# Substitutions in a minibinder against a Pseudomonadota hemagglutinin

This site on a hemagglutinin from Pseudomonadota posed a mixed chemical problem: an exposed strand edge offered backbone hydrogen bonds, while nonpolar, polar and charged side chains lay close together on the strands and an adjacent helix. Variants of an 86-residue minibinder were ranked against it, each compared with the best design so far, the current lead. All structures and effects on binding were computed predictions, not measurements.

Target sequence: MNKAINDIFNGKGIPRIDRDIGGQTIFKGASNKPTIQRWKGSREWMVVEGNNRMRILTKDLGNGKTQIGFTTDHYDRIFDVIVEQK

Starting binder: GELRLRERSDAPLRVRLYAEGDQFFYALEPVARAVPVVDVDAEPGVTLILIDGDRARRVRPRPSTFDGRPALEVDVPPAAWLIYRR

A model of the two together, with the target as the first chain:
């Protein structure tokens, strides 16, 4: 998990690929839970160093702010963090 | 430079961080039970601040390691901001 987040911000992130569009998967929601649905539209990233249920979601909020979601249980719970660097 | 991080989920977030040059590196781990932060008096060079609501607290991090490097560790409560200024 930790290396994957830093890799994303350093341009080394591994996008989850949507074969139908030939590009990075955009999260469409995994359940009707509000804490999951609010992530619709975020970019999905793979976690190579973890198990296959780990994912990272990012949303660019502008002005150096990024909203980061990460899950270890295939979107049953998403931990929510905002990061800003100045 | 300065790193600002806000935990937005309902679980405390263990943060391990270090800076190298102009870049910040951090590890994020949800924990079930936070280690309480240790407040410090104002000291020259203290750069770790926790903002919880409208209260700013200077806090002493625990020594830790991340990515084989010495790191600062602190548990951030829900909805709080952690500010690291080097």
């Amino acid at each position: 998990m930790n290396k994957a987040i830093n890799d994303i911000f350093n341009g080394k992130g591994i996008p989850r690929i949507d074969r139908d569009i030939g590009g990075q998967t955009i999260f469409k929601g995994a359940s009707n839970k509000p804490t999951i649905q609010r992530w619709k539209g975020s970019r999905e990233w793979m976690v190579v160093e973890g198990n296959n249920r780990m994912r990272i979601l990012t949303k660019d909020l502008g002005n150096g702010k990024t909203q980061i979601g990460f899950t270890t249980d295939h979107y049953d719970r998403i931990f929510d963090v905002i990061v800003e660097q100045k | 430079g300065e790193l600002r991080l806000r935990e937005r989920s309902d679980a405390p977030l263990r943060v391990r961080l270090y800076a190298e040059g102009d870049q910040f590196f951090y590890a994020l781990e949800p924990v079930a039970r936070a280690v309480p932060v240790v407040d410090v008096d104002a000291e020259p060079g203290v750069t770790l601040i926790l903002i919880d609501g409208d209260r700013a607290r200077r806090v002493r991090p625990r020594p830790s390691t991340f990515d084989g490097r010495p790191a600062l560790e602190v548990d951030v409560p829900p909805a709080a901001w952690l500010i690291y200024r080097r």

In the starting model, the binder's first strand paired with the target's backbone from Ile82 to Lys86, and its third strand lay against the helix and sheet. Every substituted residue below belongs to the binder.

## Glutamine in place of Leu3

Leu3, on the first strand, rested against target Gln85. The prediction was that glutamine greatly weakened binding. The mutant could not be placed reliably, suggesting that a polar amide was a poor replacement for a nonpolar side chain here.

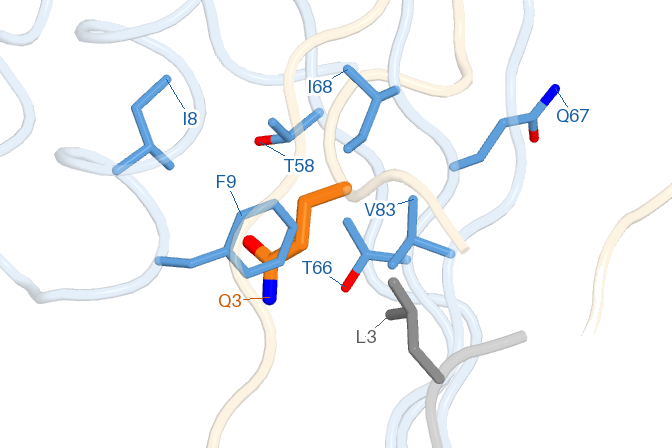
Glutamine (orange) in place of Leu3 (gray), overlaid on the earlier pose, with target residues including Phe9, Ile68 and Val83 in blue. Throughout, dashed lines are the polar contacts of just the one model drawn; a bond that most other predictions lack is treated as absent in the text.

## Arginine in place of Glu7 and glutamate in place of Asp10

Glu7 grazed target Asp80, and Asp10, in the following loop, formed a salt bridge with target Arg77. What this pair did was lower predicted affinity sharply. No dependable pose emerged. The longer acid may have fitted the bridge poorly, but either substitution could have been responsible.

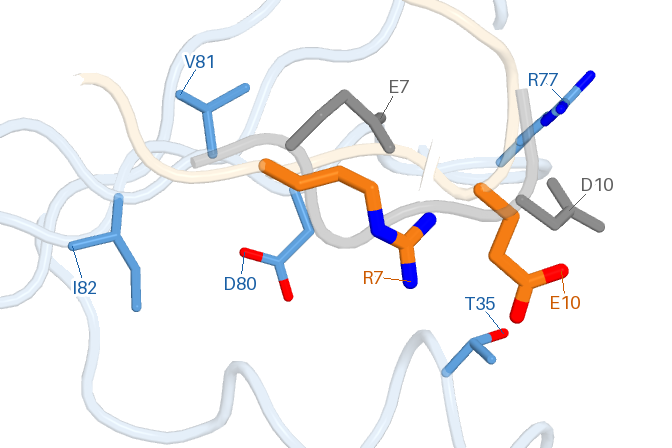
Arginine in place of Glu7 and glutamate in place of Asp10, overlaid on the earlier pose near target Arg77 and Asp80.

## Phenylalanine in place of Leu13

Leu13, on the second strand, contacted target Phe70. The main point about phenylalanine was that it severely weakened the modelled interaction. The binding mode became uncertain, perhaps because the rigid ring needed more room than leucine.

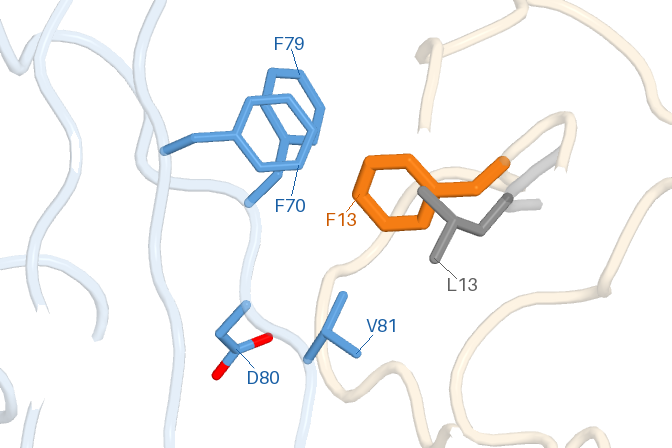
Phenylalanine in place of Leu13, with target Phe70, Phe79 and Val81.

## Alanine in place of Leu3 and glutamine in place of Leu5

Leu3 met target Gln85, while Leu5 covered target Val81 and Val83. The expectation from modelling was that this pair made binding much weaker. No convincing complex formed. Lost nonpolar packing was a likely cause, though the two effects were not separated.

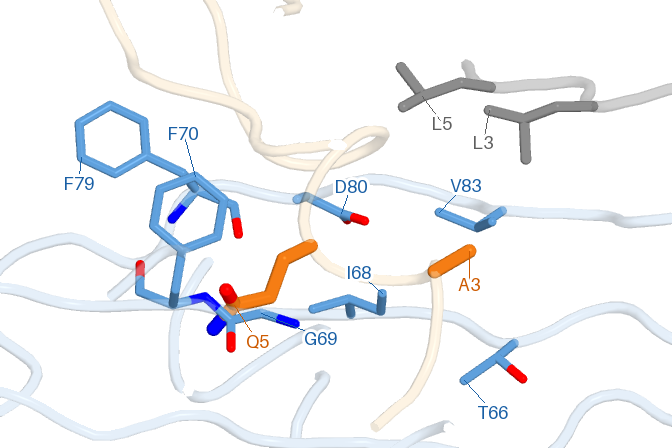
Alanine in place of Leu3 and glutamine in place of Leu5, superimposed on the earlier pose near target Ile68, Phe70 and Val83.

## Lysine in place of Arg6 and glycine in place of Ala27

Arg6 shared a backbone hydrogen bond with target Ile82, and Ala27, on the third strand, lay against target Asn2. Their replacement had the effect of raising predicted affinity, and this mutant became the current lead.

Lys6 kept the backbone bond, while Gly27 only brushed target Asn2. Binder Arg4 gained contact with target Glu84, and binder Asp22 a backbone hydrogen bond to target Gln85. The binder may have settled differently, but neither substitution could be credited alone.

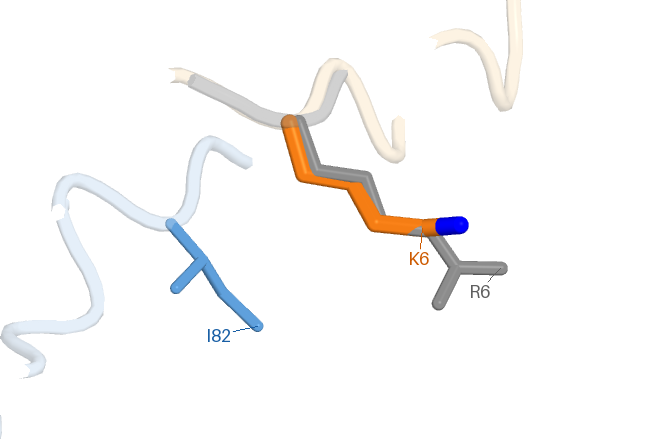
Lysine in place of Arg6, with target Ile82.

## Histidine in place of Leu5

Leu5 sat over target Val81 and Val83. The notable thing about histidine was that it greatly weakened the predicted interaction. The mutant had no reliable pose, probably because a polar ring matched the two valines poorly.

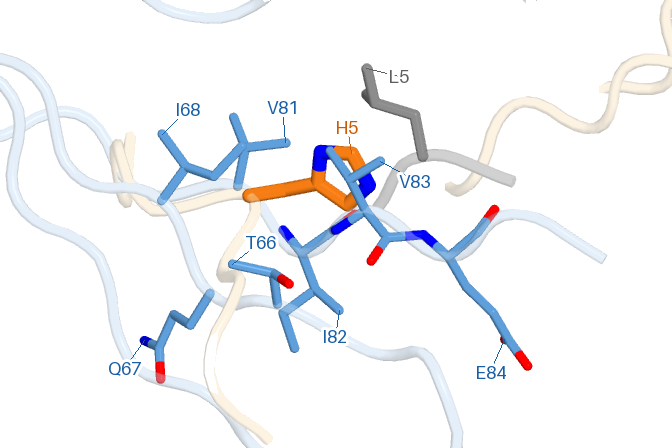
Histidine in place of Leu5, overlaid on the earlier pose near target Val81 and Val83.

## Alanine in place of Arg4 and leucine in place of Ala11

Arg4 touched target Glu84 and paired with its backbone, close to the like charge of target Lys86. Loop residue Ala11 scarcely reached target Arg77 and Phe79. The prediction was that this pair weakened binding severely. Without a trustworthy pose, lost arginine contacts could not be distinguished from crowding by leucine.

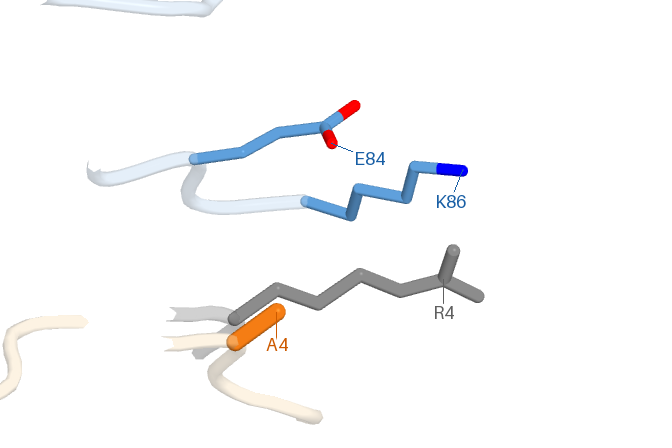
Alanine in place of Arg4, superimposed on the earlier pose near target Glu84 and Lys86.

## Phenylalanine in place of Tyr26

Tyr26, on the third strand, contacted target Ile5 and Val83 and made a backbone hydrogen bond to target Asn6. What removing its hydroxyl did was raise predicted affinity, and the substitution was carried forward.

Phe26 kept those contacts and added target Phe9, suggesting that this nonpolar patch preferred a plain ring. Binder Leu3 also reached that target residue, binder Phe24 gained a backbone hydrogen bond to target Asn10, and binder Asp67 formed a salt bridge with target Lys3.

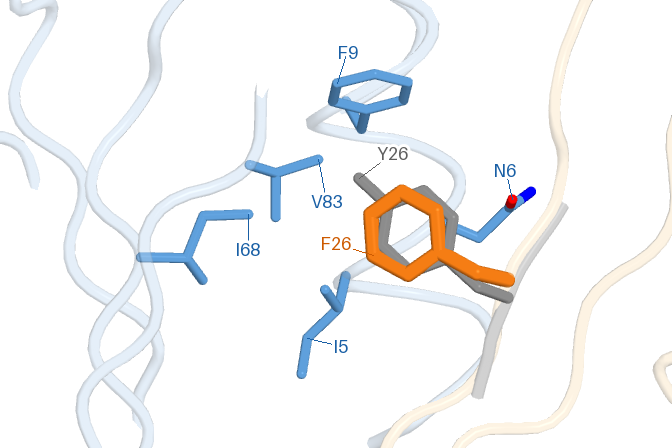
Phenylalanine in place of Tyr26, with target Ile5, Asn6, Phe9 and Val83.

## Proline in place of Leu3

Leu3 now leaned on target Phe9. The point to note about proline was that it weakened the modelled interaction. Pro3 only skimmed target Glu84 and Gln85, and the binder lost hydrogen bonds to target Gln85 and Asn10 and a contact with target Asn6. Proline probably could not replace leucine's packing and, lacking a backbone NH, may also have disturbed the strand.

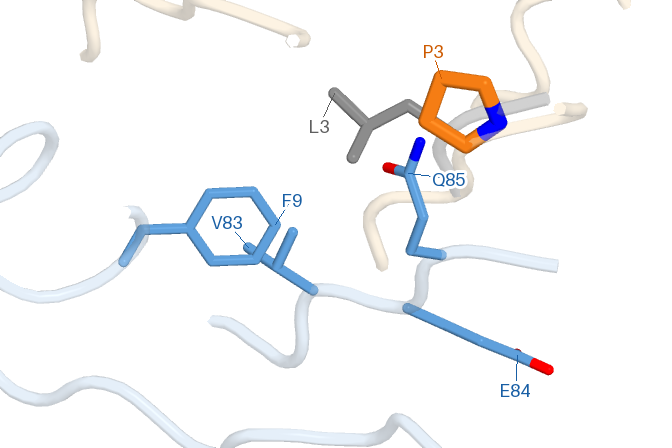
Proline in place of Leu3, with target Phe9, Glu84 and Gln85.

## Lysine in place of Glu29

Glu29, on the third strand, had only marginal contact with target Asn2. Modelling suggested that lysine made binding far weaker. No dependable pose remained, and the old contact did not explain this sensitivity to charge reversal.

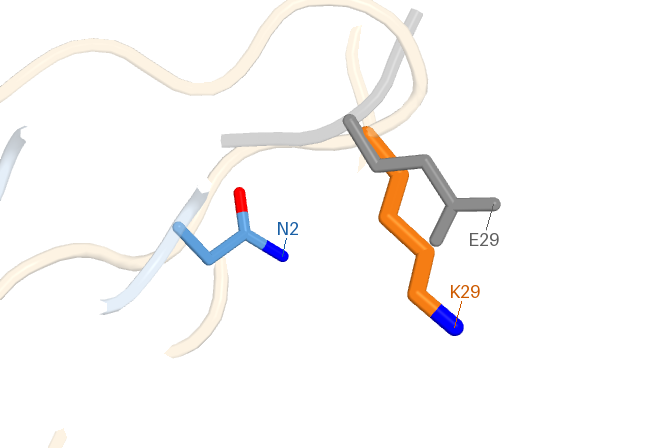
Lysine in place of Glu29, overlaid on the earlier pose near target Asn2.

## Arginine in place of Leu28

Leu28, on the same strand, nestled among target Ile5, Phe70 and Val81, with a backbone hydrogen bond to target Asn2. The effect of arginine was to lower predicted affinity steeply. Placement became uncertain, presumably because burying a charge among nonpolar groups was costly.

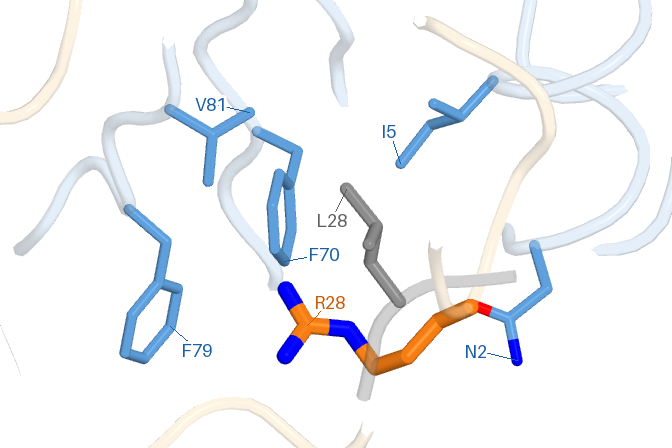
Arginine in place of Leu28, superimposed on the earlier pose near target Ile5, Phe70 and Val81.

## Alanine in place of Leu3 and methionine in place of Leu5

Leu3 contacted target Phe9, and Leu5 target Val83. The key point about this pair was that it greatly weakened the computed interaction. Met5 reached target Val81 and Val83, but Ala3 lost target Phe9, and the hydrogen bond from binder Gln23 and salt bridge from binder Asp67 disappeared. Shortening residue 3 was a plausible cause, although methionine was not tested alone.

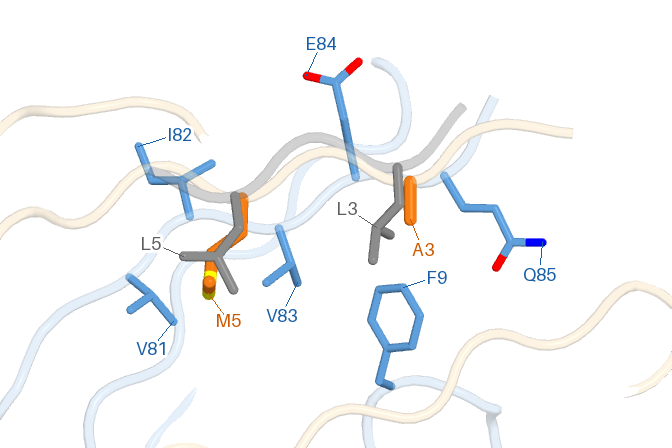
Alanine in place of Leu3 and methionine in place of Leu5, with target Phe9, Val81 and Val83.

## Asparagine in place of Glu7

Glu7, on the first strand, lightly touched target Asp80 and Val81. The prediction was that asparagine strengthened binding greatly, and this mutant became the current lead.

Asn7 touched the same residues just as lightly, while hydrogen bonds to target Asn10 and a contact with target Asn6 were lost, so the contacts did not explain the gain. A short, neutral side chain may have relieved repulsion from target Asp80.

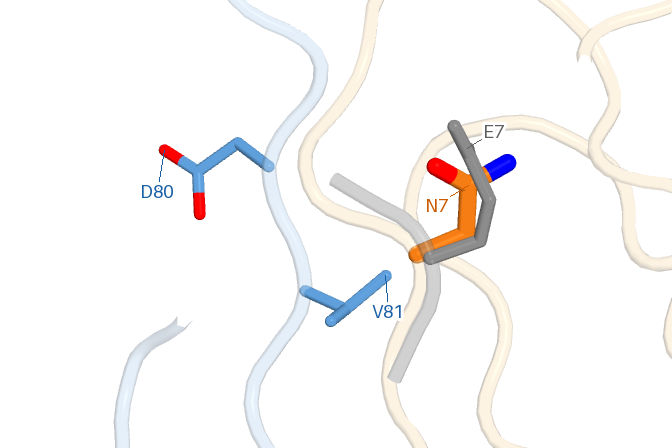
Asparagine in place of Glu7, with target Asp80 and Val81.

## Alanine in place of Arg8

Loop residue Arg8 formed a salt bridge and a backbone hydrogen bond with target Asp80 and lay against it and target Ile82, near the positive target Arg38. What alanine did was leave predicted affinity about the same, and it was not kept. Ala8 retained the backbone bond and packing at target Asp80, while binder Lys6 picked up contact with target Ile82. Reduced repulsion may have offset the lost bridge.

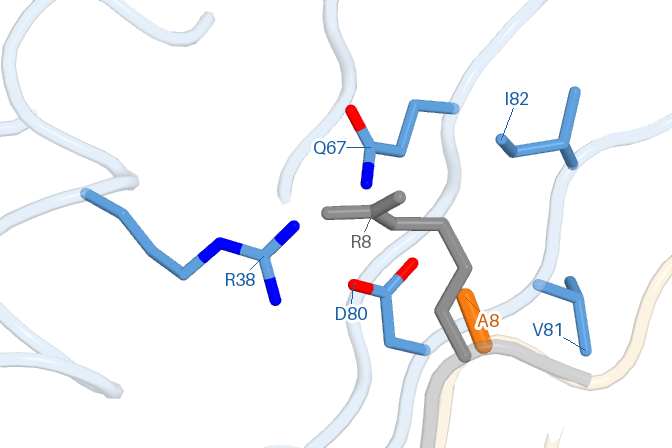
Alanine in place of Arg8, with target Arg38, Asp80 and Ile82.

## Tyrosine in place of Lys6

Lys6 paired with the backbone of target Ile82. The thing to note about tyrosine was that it left the modelled interaction essentially alone, so the current lead stood. Tyr6 kept the bond and added packing on that isoleucine, perhaps balancing the packing lost by binder Arg8 there and by binder Arg4 at target Glu84.

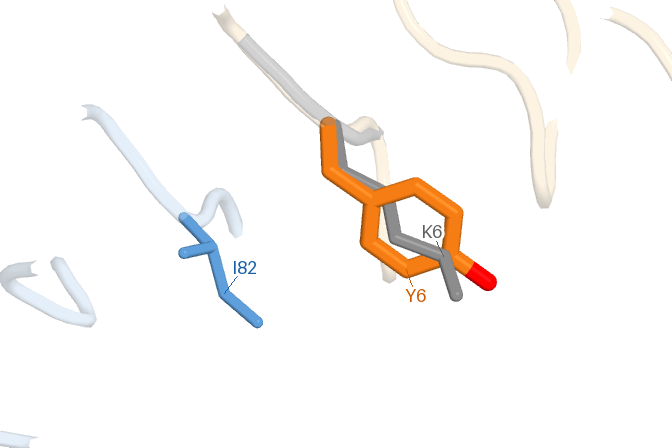
Tyrosine in place of Lys6, with target Ile82.

## Leucine in place of Arg8

Arg8 still bridged to target Asp80 and touched target Ile82. The expectation was that leucine left binding roughly unchanged, and it was not carried forward. Leu8 preserved the backbone bond and packing on both residues, while binder Arg4 lost its packing against target Glu84. As with alanine, the salt bridge appeared dispensable.

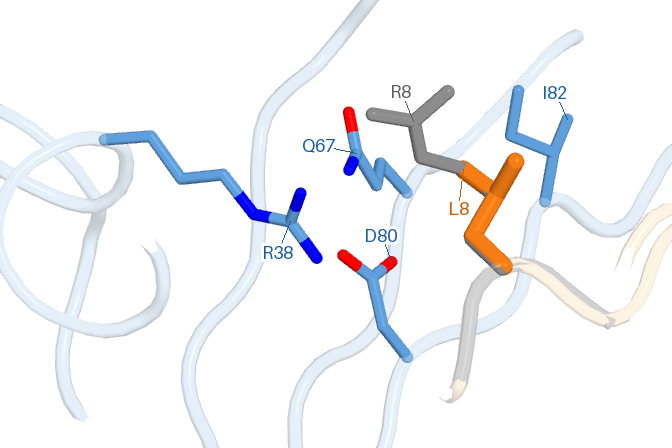
Leucine in place of Arg8, with target Arg38, Asp80 and Ile82.

## Threonine in place of Ser9

Ser9, in the same loop, rested on target Phe79 and bonded to the backbone of target Asp80 through both its backbone and hydroxyl. Threonine kept predicted affinity about level, and serine stayed. Thr9 made the same contacts, probably because it retained the hydroxyl.

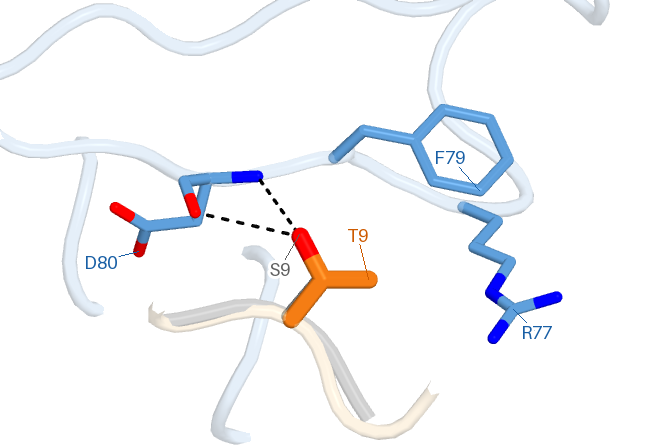
Threonine in place of Ser9, with target Arg77, Phe79 and Asp80.

## The resulting design and the target's preferences

The best-ranked design carried lysine in place of Arg6, asparagine in place of Glu7, phenylalanine in place of Tyr26 and glycine in place of Ala27. It was predicted to bind far better than the starting binder, with a confidently modelled interface.

Final binder: GELRLKNRSDAPLRVRLYAEGDQFFFGLEPVARAVPVVDVDAEPGVTLILIDGDRARRVRPRPSTFDGRPALEVDVPPAAWLIYRR

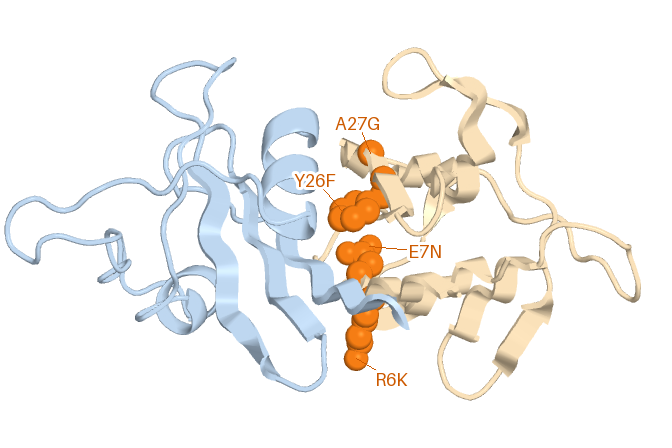
The whole final complex, with the target pale blue, the binder pale orange and side chains that differ from the start as orange spheres.

The predictions favored backbone pairing from binder positions 2, 4, 6, 8 and 9 to the target edge between Asp80 and Lys86, backed by closely fitted nonpolar side chains. Leucines at binder positions 3, 5 and 28 covered target Phe9, Phe70, Val81 and Val83. Phenylalanine was preferred to tyrosine at position 26, leucine to phenylalanine at 13, and neutral asparagine to glutamate at 7. Positions 6 and 8 tolerated quite different side chains, and position 9 accepted either serine or threonine.

The predictions disfavored polar or charged residues at binder positions 3, 5 and 28, proline at 3 and lysine at 29. Binder Arg4, Ala11 and Asp10, the last bridging to target Arg77, were changed only in paired substitutions that fared badly, so retaining them remained the cautious choice.